# Mutating a nanobody against an Enterococcus N-(5'-phosphoribosyl)anthranilate isomerase

Target sequence: MSKIKFCGIQPDSDLDYINQLAPDYIGMVFAPKSKRVVTFEEAKKISQTLKPEITRVGVFVDAPESLIAKLVNNQVIQVIQLHGAEDEATIRHYQQTLKIPVIKAFGIQTPDDVKKAIQSSADYLLFDYKVAGSGKTFDWRYIQEVKRNYFLAGGINSENLKDALSLNPYAIDLSSAIETNGRKDNQKMTTIINIMRG

Starting nanobody, numbered sequentially rather than by an antibody scheme: QVQLQESGGGLVQPGGSLRLSCAASGDISSFAFLGWYRQSPGKQRELVATINSGGSTLHVYSVKGRFTISRENAKNAWYLQMNSLKPEDTGVYYCHAFDRDLSNSWGQGTQVTVSS

Predicted complex (target, then binder):
């Protein structure tokens, strides 16, 4: 049964409702150019409010090591998601020095993108559409034979969720599809939970 | 999934000490985080302390200087030394382990009661 990740959690999110829904993961974005960016102090408050059963993923785009290390060492996040141009040496560096799981995101447009991604040393892969934030899906036939554990992201919503689930991803990762006017929407999150767990 | 069992809880007077132990059914050396949480009456379970696989520790402000988390990989165990106990420390203490395979394991809890 695929795991559920709600990404882009912010201080104005309904954390009590998220606690009740109990997704397996939440994502907090630390990329300065993101509309969903949080500061260290905001992320700390979110992490202190959420139930310990919900795993905290930090989402980064070519971030300085000092930021990532601070978040990990203060237990603000438990998992690193590298969503930029980070290379294999960077992935291994964090695995060795911080000794926590690393997710590496890959933008998919062609089968060759998948072929490269499956060779990664990351603990988990994340497959996203090549144009981040577009709300589009890539051709999921490209990943039908992937044996690696992966998070499936990019353009997933209540209408295509069952098709995404048929691929047996490790996890489904949702951001904009569970929002209304840029804020996490309680009913949309509930709909996703009911489809995945009902 | 590894099985976790707490021990060492009990009744103690304010200012006293207790040492909690968590025994794991398997190898803990690769776990990303090992921790202790507590649940006070009427409240949600909250973090008390964690220790990562490299030995770095975190203690929440309310216990800093009084509690110390430690681990013994050879014994598949970790501990919470609790000194200068206060009535506010009363609750059920749970050990917790987070593995690199993204799995969470929890103990069943041990009661700590601090009262005069």
């Amino acid at each position: 049964m695929s795991k559920i990740k709600f990404c882009g959690i912010q201080p104005d999110s309904d954390l009590d409702y998220i606690n009740q829904l109990a997704p397996d993961y939440i994502g907090m974005v630390f990329a300065p150019k993101s509309k969903r960016v949080v500061t260290f102090e905001e992320a700390k408050k979110i992490s202190q409010t959420l139930k310990p059963e919900i795993t905290r993923v930090g989402v980064f785009v070519d971030a300085p090591e000092s930021l990532i290390a601070k978040l990990v060492n203060n237990q603000v996040i438990q998992v690193i998601q590298l969503h930029g141009a980070e290379d294999e040496a960077t992935i291994r560096h964090y695995q060795q020095t911080l000794k926590i799981p690393v997710i590496k995101a890959f933008g998919i447009q062609t089968p060759d993108d998948v072929k490269k991604a499956i060779q990664s040393s990351a603990d988990y892969l994340l497959f996203d559409y090549k144009v981040a934030g577009s709300g589009k899906t890539f051709d999921w036939r490209y990943i039908q034979e992937v044996k690696r554990n992966y998070f499936l992201a990019g353009g997933i919503n209540s209408e295509n969720l069952k098709d995404a689930l048929s691929l047996n991803p490790y996890a489904i990762d949702l951001s904009s599809a569970i929002e209304t006017n840029g804020r996490k929407d309680n009913q949309k999150m509930t709909t996703i939970i009911n489809i995945m767990r009902g | 999934q590894v099985q976790l069992q707490e021990s060492g809880g009990g009744l103690v007077q304010p200012g006293g000490s207790l040492r909690l132990s968590c025994a794991a059914s398997g190898d803990i050396s690769s776990f990303a985080f090992l921790g202790w949480y507590r649940q006070s009456p009427g409240k949600q379970r909250e973090l008390v302390a964690t220790i990562n696989s490299g030995g770095s520790t975190l203690h929440v402000y309310s216990v800093k200087g009084r509690f110390t988390i430690s681990r013994e990989n050879a014994k598949n165990a970790w501990y919470l030394q609790m000194n200068s106990l206060k009535p506010e420390d009363t609750g059920v203490y749970y050990c917790h382990a987070f593995d690199r395979d993204l799995s969470n394991s929890w103990g069943q809890g041990t009661q700590v009661t601090v009262s005069s």

All structures and binding outcomes here were predicted computationally, and none was measured in an assay.

## F33I/L58F

With F33I/L58F in place, the nanobody was predicted to bind far more tightly, and this mutant became the parent. The starting design had no reliable binding pose, so there were no old contacts to compare. In the mutant, I33 in CDR1 packed against target Q78 and I100, while F58 in CDR2 lay against target N74 and Q75. A compact branched side chain and a flat ring may have suited these surfaces, but their separate contributions were unknown.

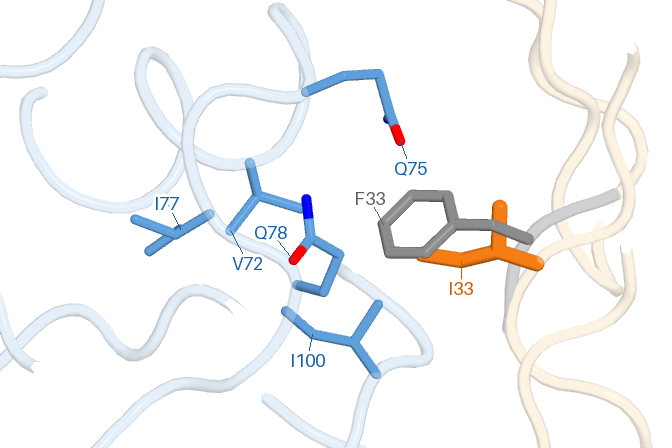
F33I beside target Q75, Q78 and I100, with the old side chain gray, the new one orange and target residues blue. The close-ups each come from a single predicted structure, whose polar contacts are dashed; the description keeps to bonds found in a majority of the models.

## S53F/F98Y

Against the parent, S53F/F98Y was predicted to be a far poorer binder and was discarded. S53 in CDR2 had only grazed target K99, whereas F98 in CDR3 had nestled among target T55, Q78, V79 and P101. The mutant could no longer be placed confidently on the target. A tyrosine hydroxyl can be costly to bury, but the added bulk at position 53 could also have been responsible.

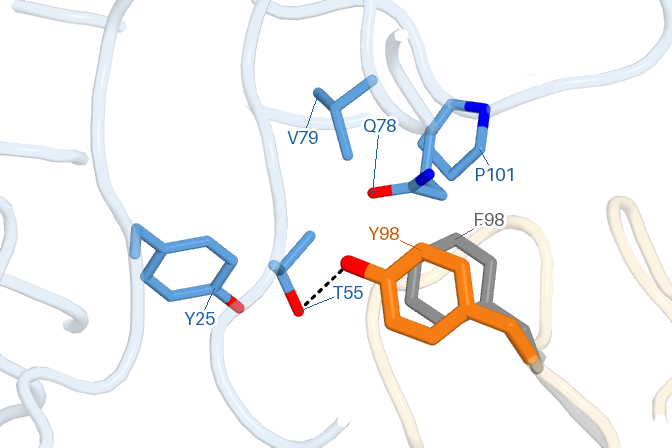
F98Y with target T55, Q78, V79 and P101.

## N104H

The modelled grip of the N104H mutant tightened, and it became the parent. Both asparagine and histidine at this CDR3 position hydrogen-bonded to T55, on a target strand. The imidazole ring may have presented its polar group more favorably, although the contacts alone did not explain the gain.

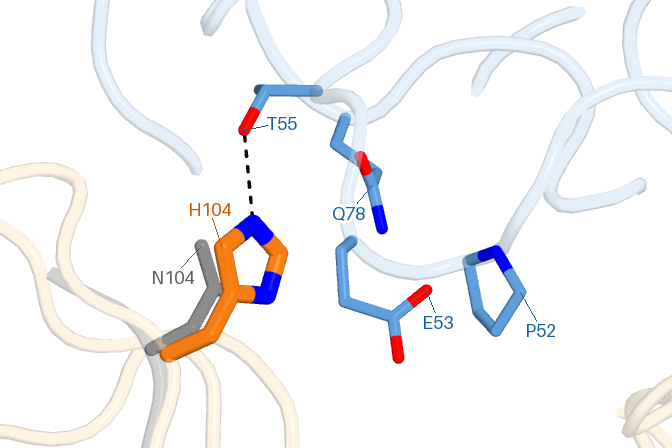
N104H near target P52, E53, T55 and Q78.

## N52L/G54S

When N52L/G54S was made, predicted binding improved, and both CDR2 mutations were carried forward. N52 had only brushed target L98 and K99, and G54 had scarcely reached K99. Now L52 packed against target Q75, and S54 against target L98 and K99.

Elsewhere in the nanobody, I33 gained contact with target Q75 as L47 lost it. S53 formed a hydrogen bond to the backbone of target K99, and S56 formed one to target N73. The pair appeared to seat CDR2 more closely, though neither mutation could be credited alone.

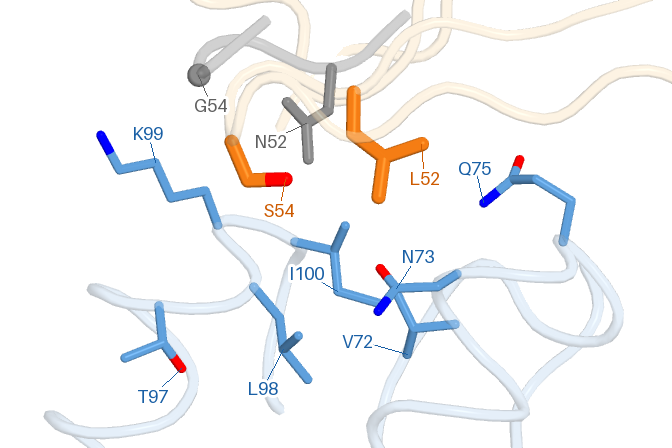
N52L/G54S with target N73, Q75, L98 and K99.

## T50L

T50L seemed to diminish predicted affinity greatly and was rejected. Leucine at this CDR2 position packed against target Q75, as threonine had. However, nanobody F58 lost its contact with Q75, and S54 lost its contact with target K99. The larger side chain probably crowded a space shared by several residues and displaced its neighbors.

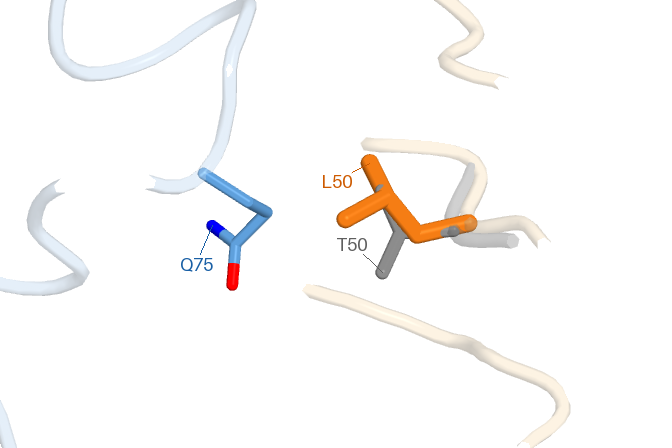
T50L beside target Q75.

## I33Y/D101F

For I33Y/D101F, predicted binding moved downward, and the parent was kept. Y33 retained isoleucine's contacts with target Q75 and Q78, reached I100 and hydrogen-bonded to the Q78 backbone. In CDR3, F101 kept the hydrogen bond that D101 had made to target Y124, as expected for a bond from the nanobody's main chain.

In CDR2, however, L52 left target Q75, and both the S53 hydrogen bond and the S54 packing at target K99 were lost. Gains, including a bond from nanobody T50 to target Q75, apparently did not compensate. The cost could not be assigned to either mutation alone.

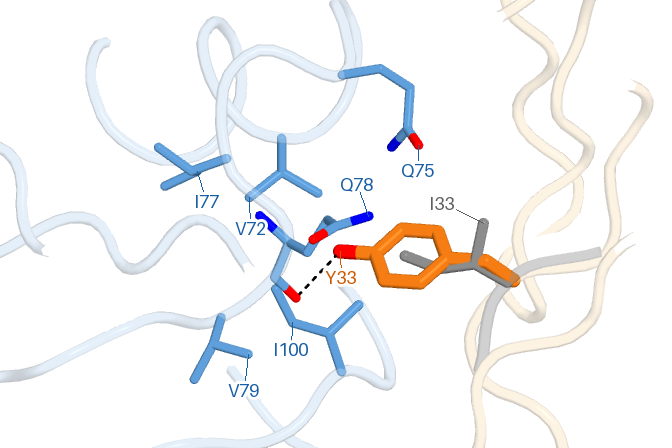
I33Y among target Q75, Q78 and I100.

## F58T

Once F58T was introduced, the nanobody was expected to bind more loosely, so F58 stayed. Threonine still touched target N74 and added a hydrogen bond to the N73 backbone, but it lacked the ring's contact with Q75. Nanobody S53 also traded its bond to target K99 for simple packing. An aromatic face can lie against amide side chains, and here that seemed worth more than the new polar contact.

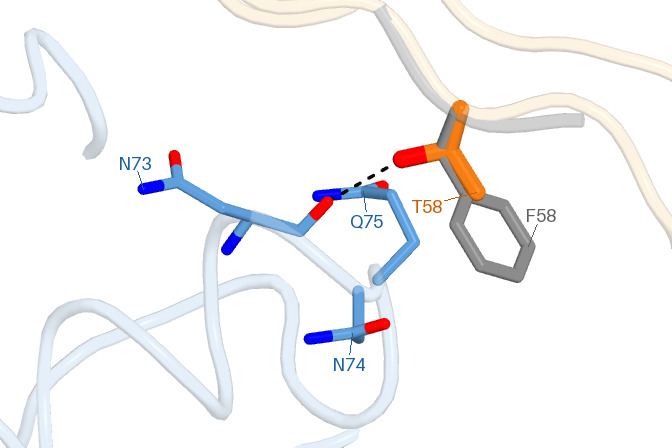
F58T with target N73, N74 and Q75.

## I33L/F58W

Relative to the parent, I33L/F58W was a poorer binder in the prediction and was dropped. L33 lost isoleucine's contact with target Q78 and hardly reached Q75, while W58 covered target N74 and Q75 as phenylalanine had. Nanobody L52 left target Q75, S54 left target L98, and framework Q44 lost its bond to the target T49 backbone. Isoleucine and leucine differ only in branching, so shape may have mattered at position 33, although the larger tryptophan could also have shifted the interface.

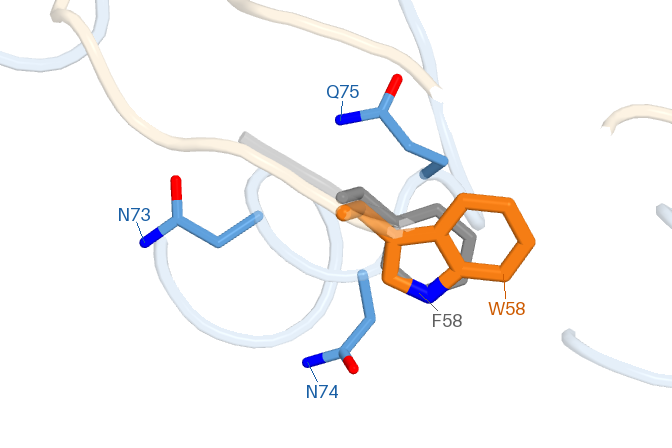
F58W with target N73, N74 and Q75.

## I33F/L52S

The predicted hold of the I33F/L52S mutant loosened sharply, and the parent stood. F33 kept contact with target Q75 but exchanged Q78 for I100. Unlike leucine, which had packed against Q75, the short S52 made no stable contact. Nanobody S53 lost its bond to target K99, and S54 came away from target L98 and K99. Bulk at position 33, lost nonpolar surface at 52, or both may have unseated CDR2.

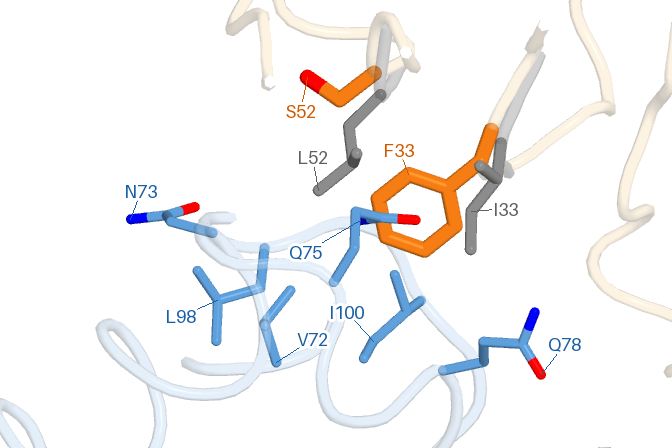
I33F/L52S near target Q75, Q78, L98 and I100.

## L102I

With L102I, the nanobody was predicted to bind less well, and leucine was retained. L102 in CDR3 had occupied a largely aromatic patch formed by target Y25, P101, Y124, F151 and Y170. Isoleucine gave up F151 and Y170 and touched T55 and V79 instead. Branching nearer the backbone probably kept it from filling the aromatic end of the patch, despite its similar hydrophobicity.

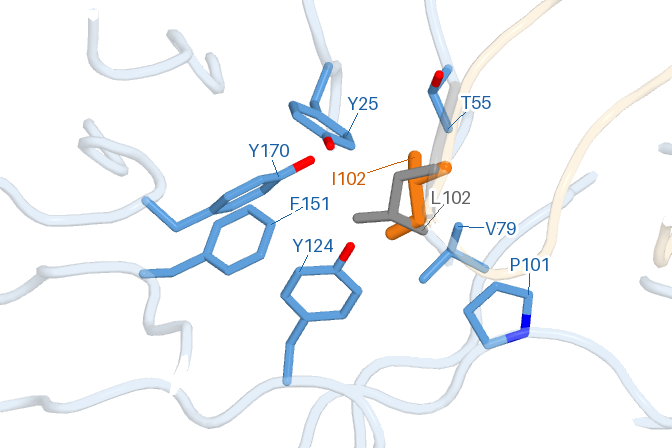
L102I among target Y25, T55, V79, P101, Y124, F151 and Y170.

## S53A/S54A

S53A/S54A appeared to leave predicted affinity about intact and was not adopted. A53 packed against target K99 in place of serine's hydrogen bond to that residue's backbone. A54 touched target L98 and K99 just as serine had. Neither hydroxyl therefore seemed essential.

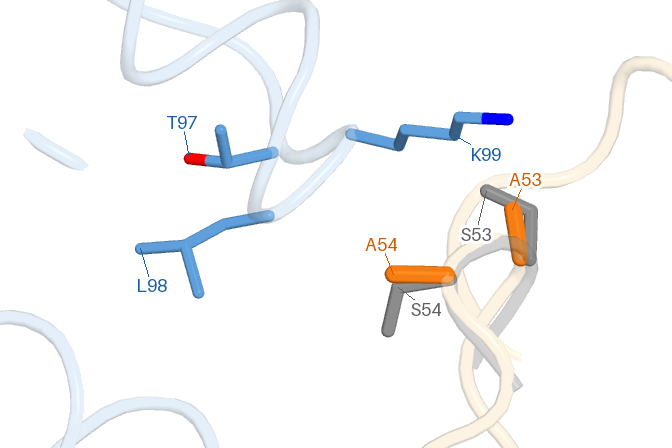
S53A/S54A beside target T97, L98 and K99.

## S53R

S53R moved predicted binding neither clearly up nor down, and the parent was kept. Arginine replaced the hydrogen bond to the target K99 backbone with packing against that residue. Its tolerance beside a lysine suggested that the long, flexible side chain could direct its charge toward solvent.

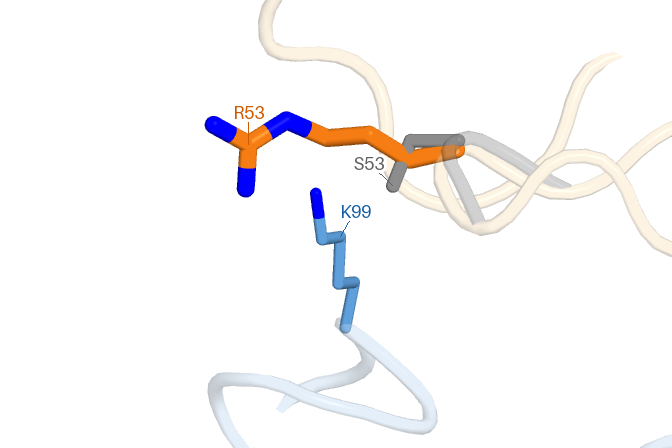
S53R beside target K99.

## I33H/S54D

With I33H/S54D installed, modelled binding became far looser, and the mutant was rejected. H33 hydrogen-bonded to target Q75, where isoleucine had packed, and contacted Q78 and I100. D54 lost serine's contact with target L98 and touched K99 without forming a salt bridge. Framework R45 gained a salt bridge to target E53, but in CDR2, L52 left target Q75, and S53 and S56 lost their hydrogen bonds. A carboxylate may have been poorly suited to the nonpolar surface beside target L98.

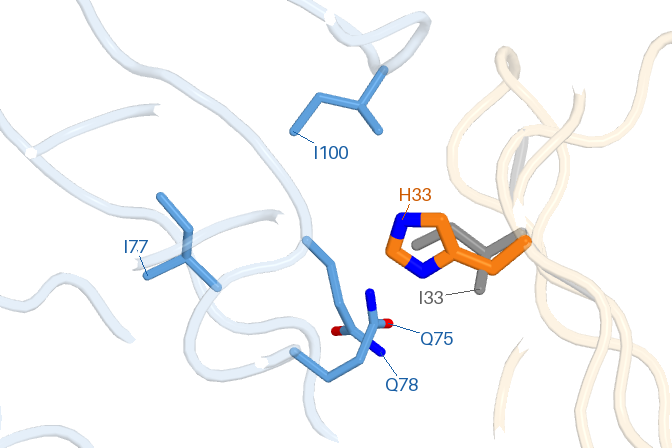
I33H, from the double mutant, with target Q75, Q78 and I100.

## I33H

Compared with the parent, I33H alone was predicted to be a poorer binder and was also set aside. Histidine again hydrogen-bonded to target Q75 and kept contact with Q78, yet nanobody L52 left Q75, and S54 left target L98 and K99. Every replacement of I33 had coincided with L52 losing that contact, suggesting that isoleucine's shape helped CDR2 settle. The loss was smaller than with I33H/S54D, which implied that aspartate had added its own penalty.

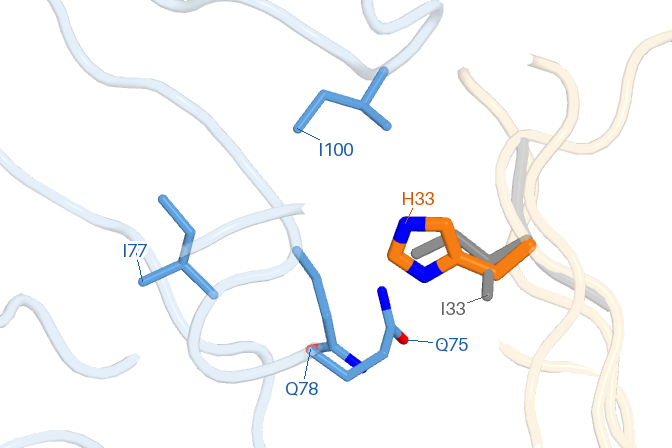
I33H alone, with target Q75, Q78 and I100.

## L52N/F58N

The computed grip of the L52N/F58N mutant weakened greatly, and neither mutation was kept. Both original side chains had packed against target Q75, and neither asparagine did. N52 only skimmed target N73, while N58 retained contact with N74. Nanobody S53 and S56 lost their hydrogen bonds, and S54 left target L98. Although this target surface was rich in amides, it seemed to favor nonpolar cover over more amides at these positions.

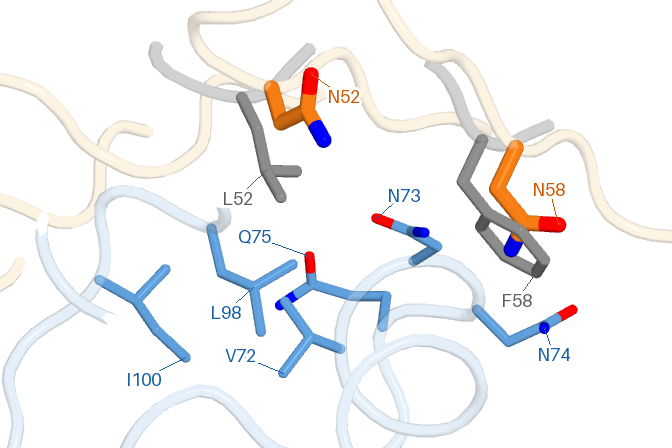
L52N/F58N near target N73, N74 and Q75.

## What the predictions favored

The best design was F33I/N52L/G54S/L58F/N104H, which had a confidently modelled interface and was predicted to bind far better than the starting nanobody.

Final sequence: QVQLQESGGGLVQPGGSLRLSCAASGDISSFAILGWYRQSPGKQRELVATILSSGSTFHVYSVKGRFTISRENAKNAWYLQMNSLKPEDTGVYYCHAFDRDLSHSWGQGTQVTVSS

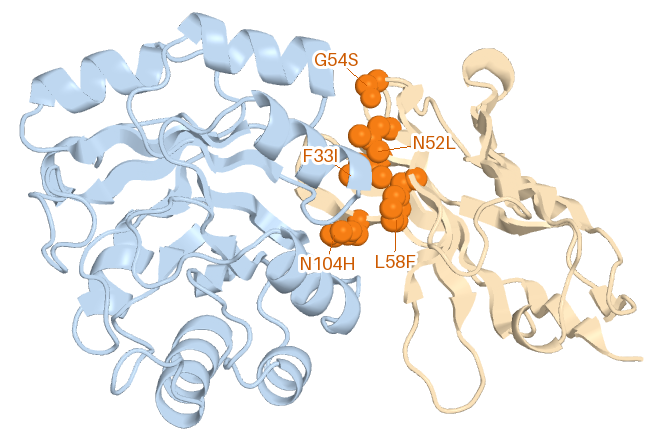
The final complex, with the target pale blue, the nanobody pale orange and the side chains that differ from the start as orange spheres.

The predictions favored close packing around target Q75, supplied by nanobody I33, T50, L52 and F58. This called for a compact, beta-branched hydrophobic residue at 33, a small residue at 50, an aliphatic one at 52 and a phenyl ring at 58. Beside target L98 and K99, small uncharged residues suited position 54, while position 53 tolerated serine, alanine or arginine.

In CDR3, the predictions favored leucine at 102 for the target's aromatic patch and histidine at 104 for target T55, with F98 retained against target V79 and P101. Framework Y37, R45 and W106 packed against target P52, but were never varied.

The single mutations to avoid were leucine at 50, histidine at 33, threonine at 58 and isoleucine at 102. Aspartate at 54 and the S53F/F98Y pair were also disfavored, as were double mutants that made position 52 small and polar. Near target Q75, a new hydrogen bond did not make up for disturbed packing in any of these predictions.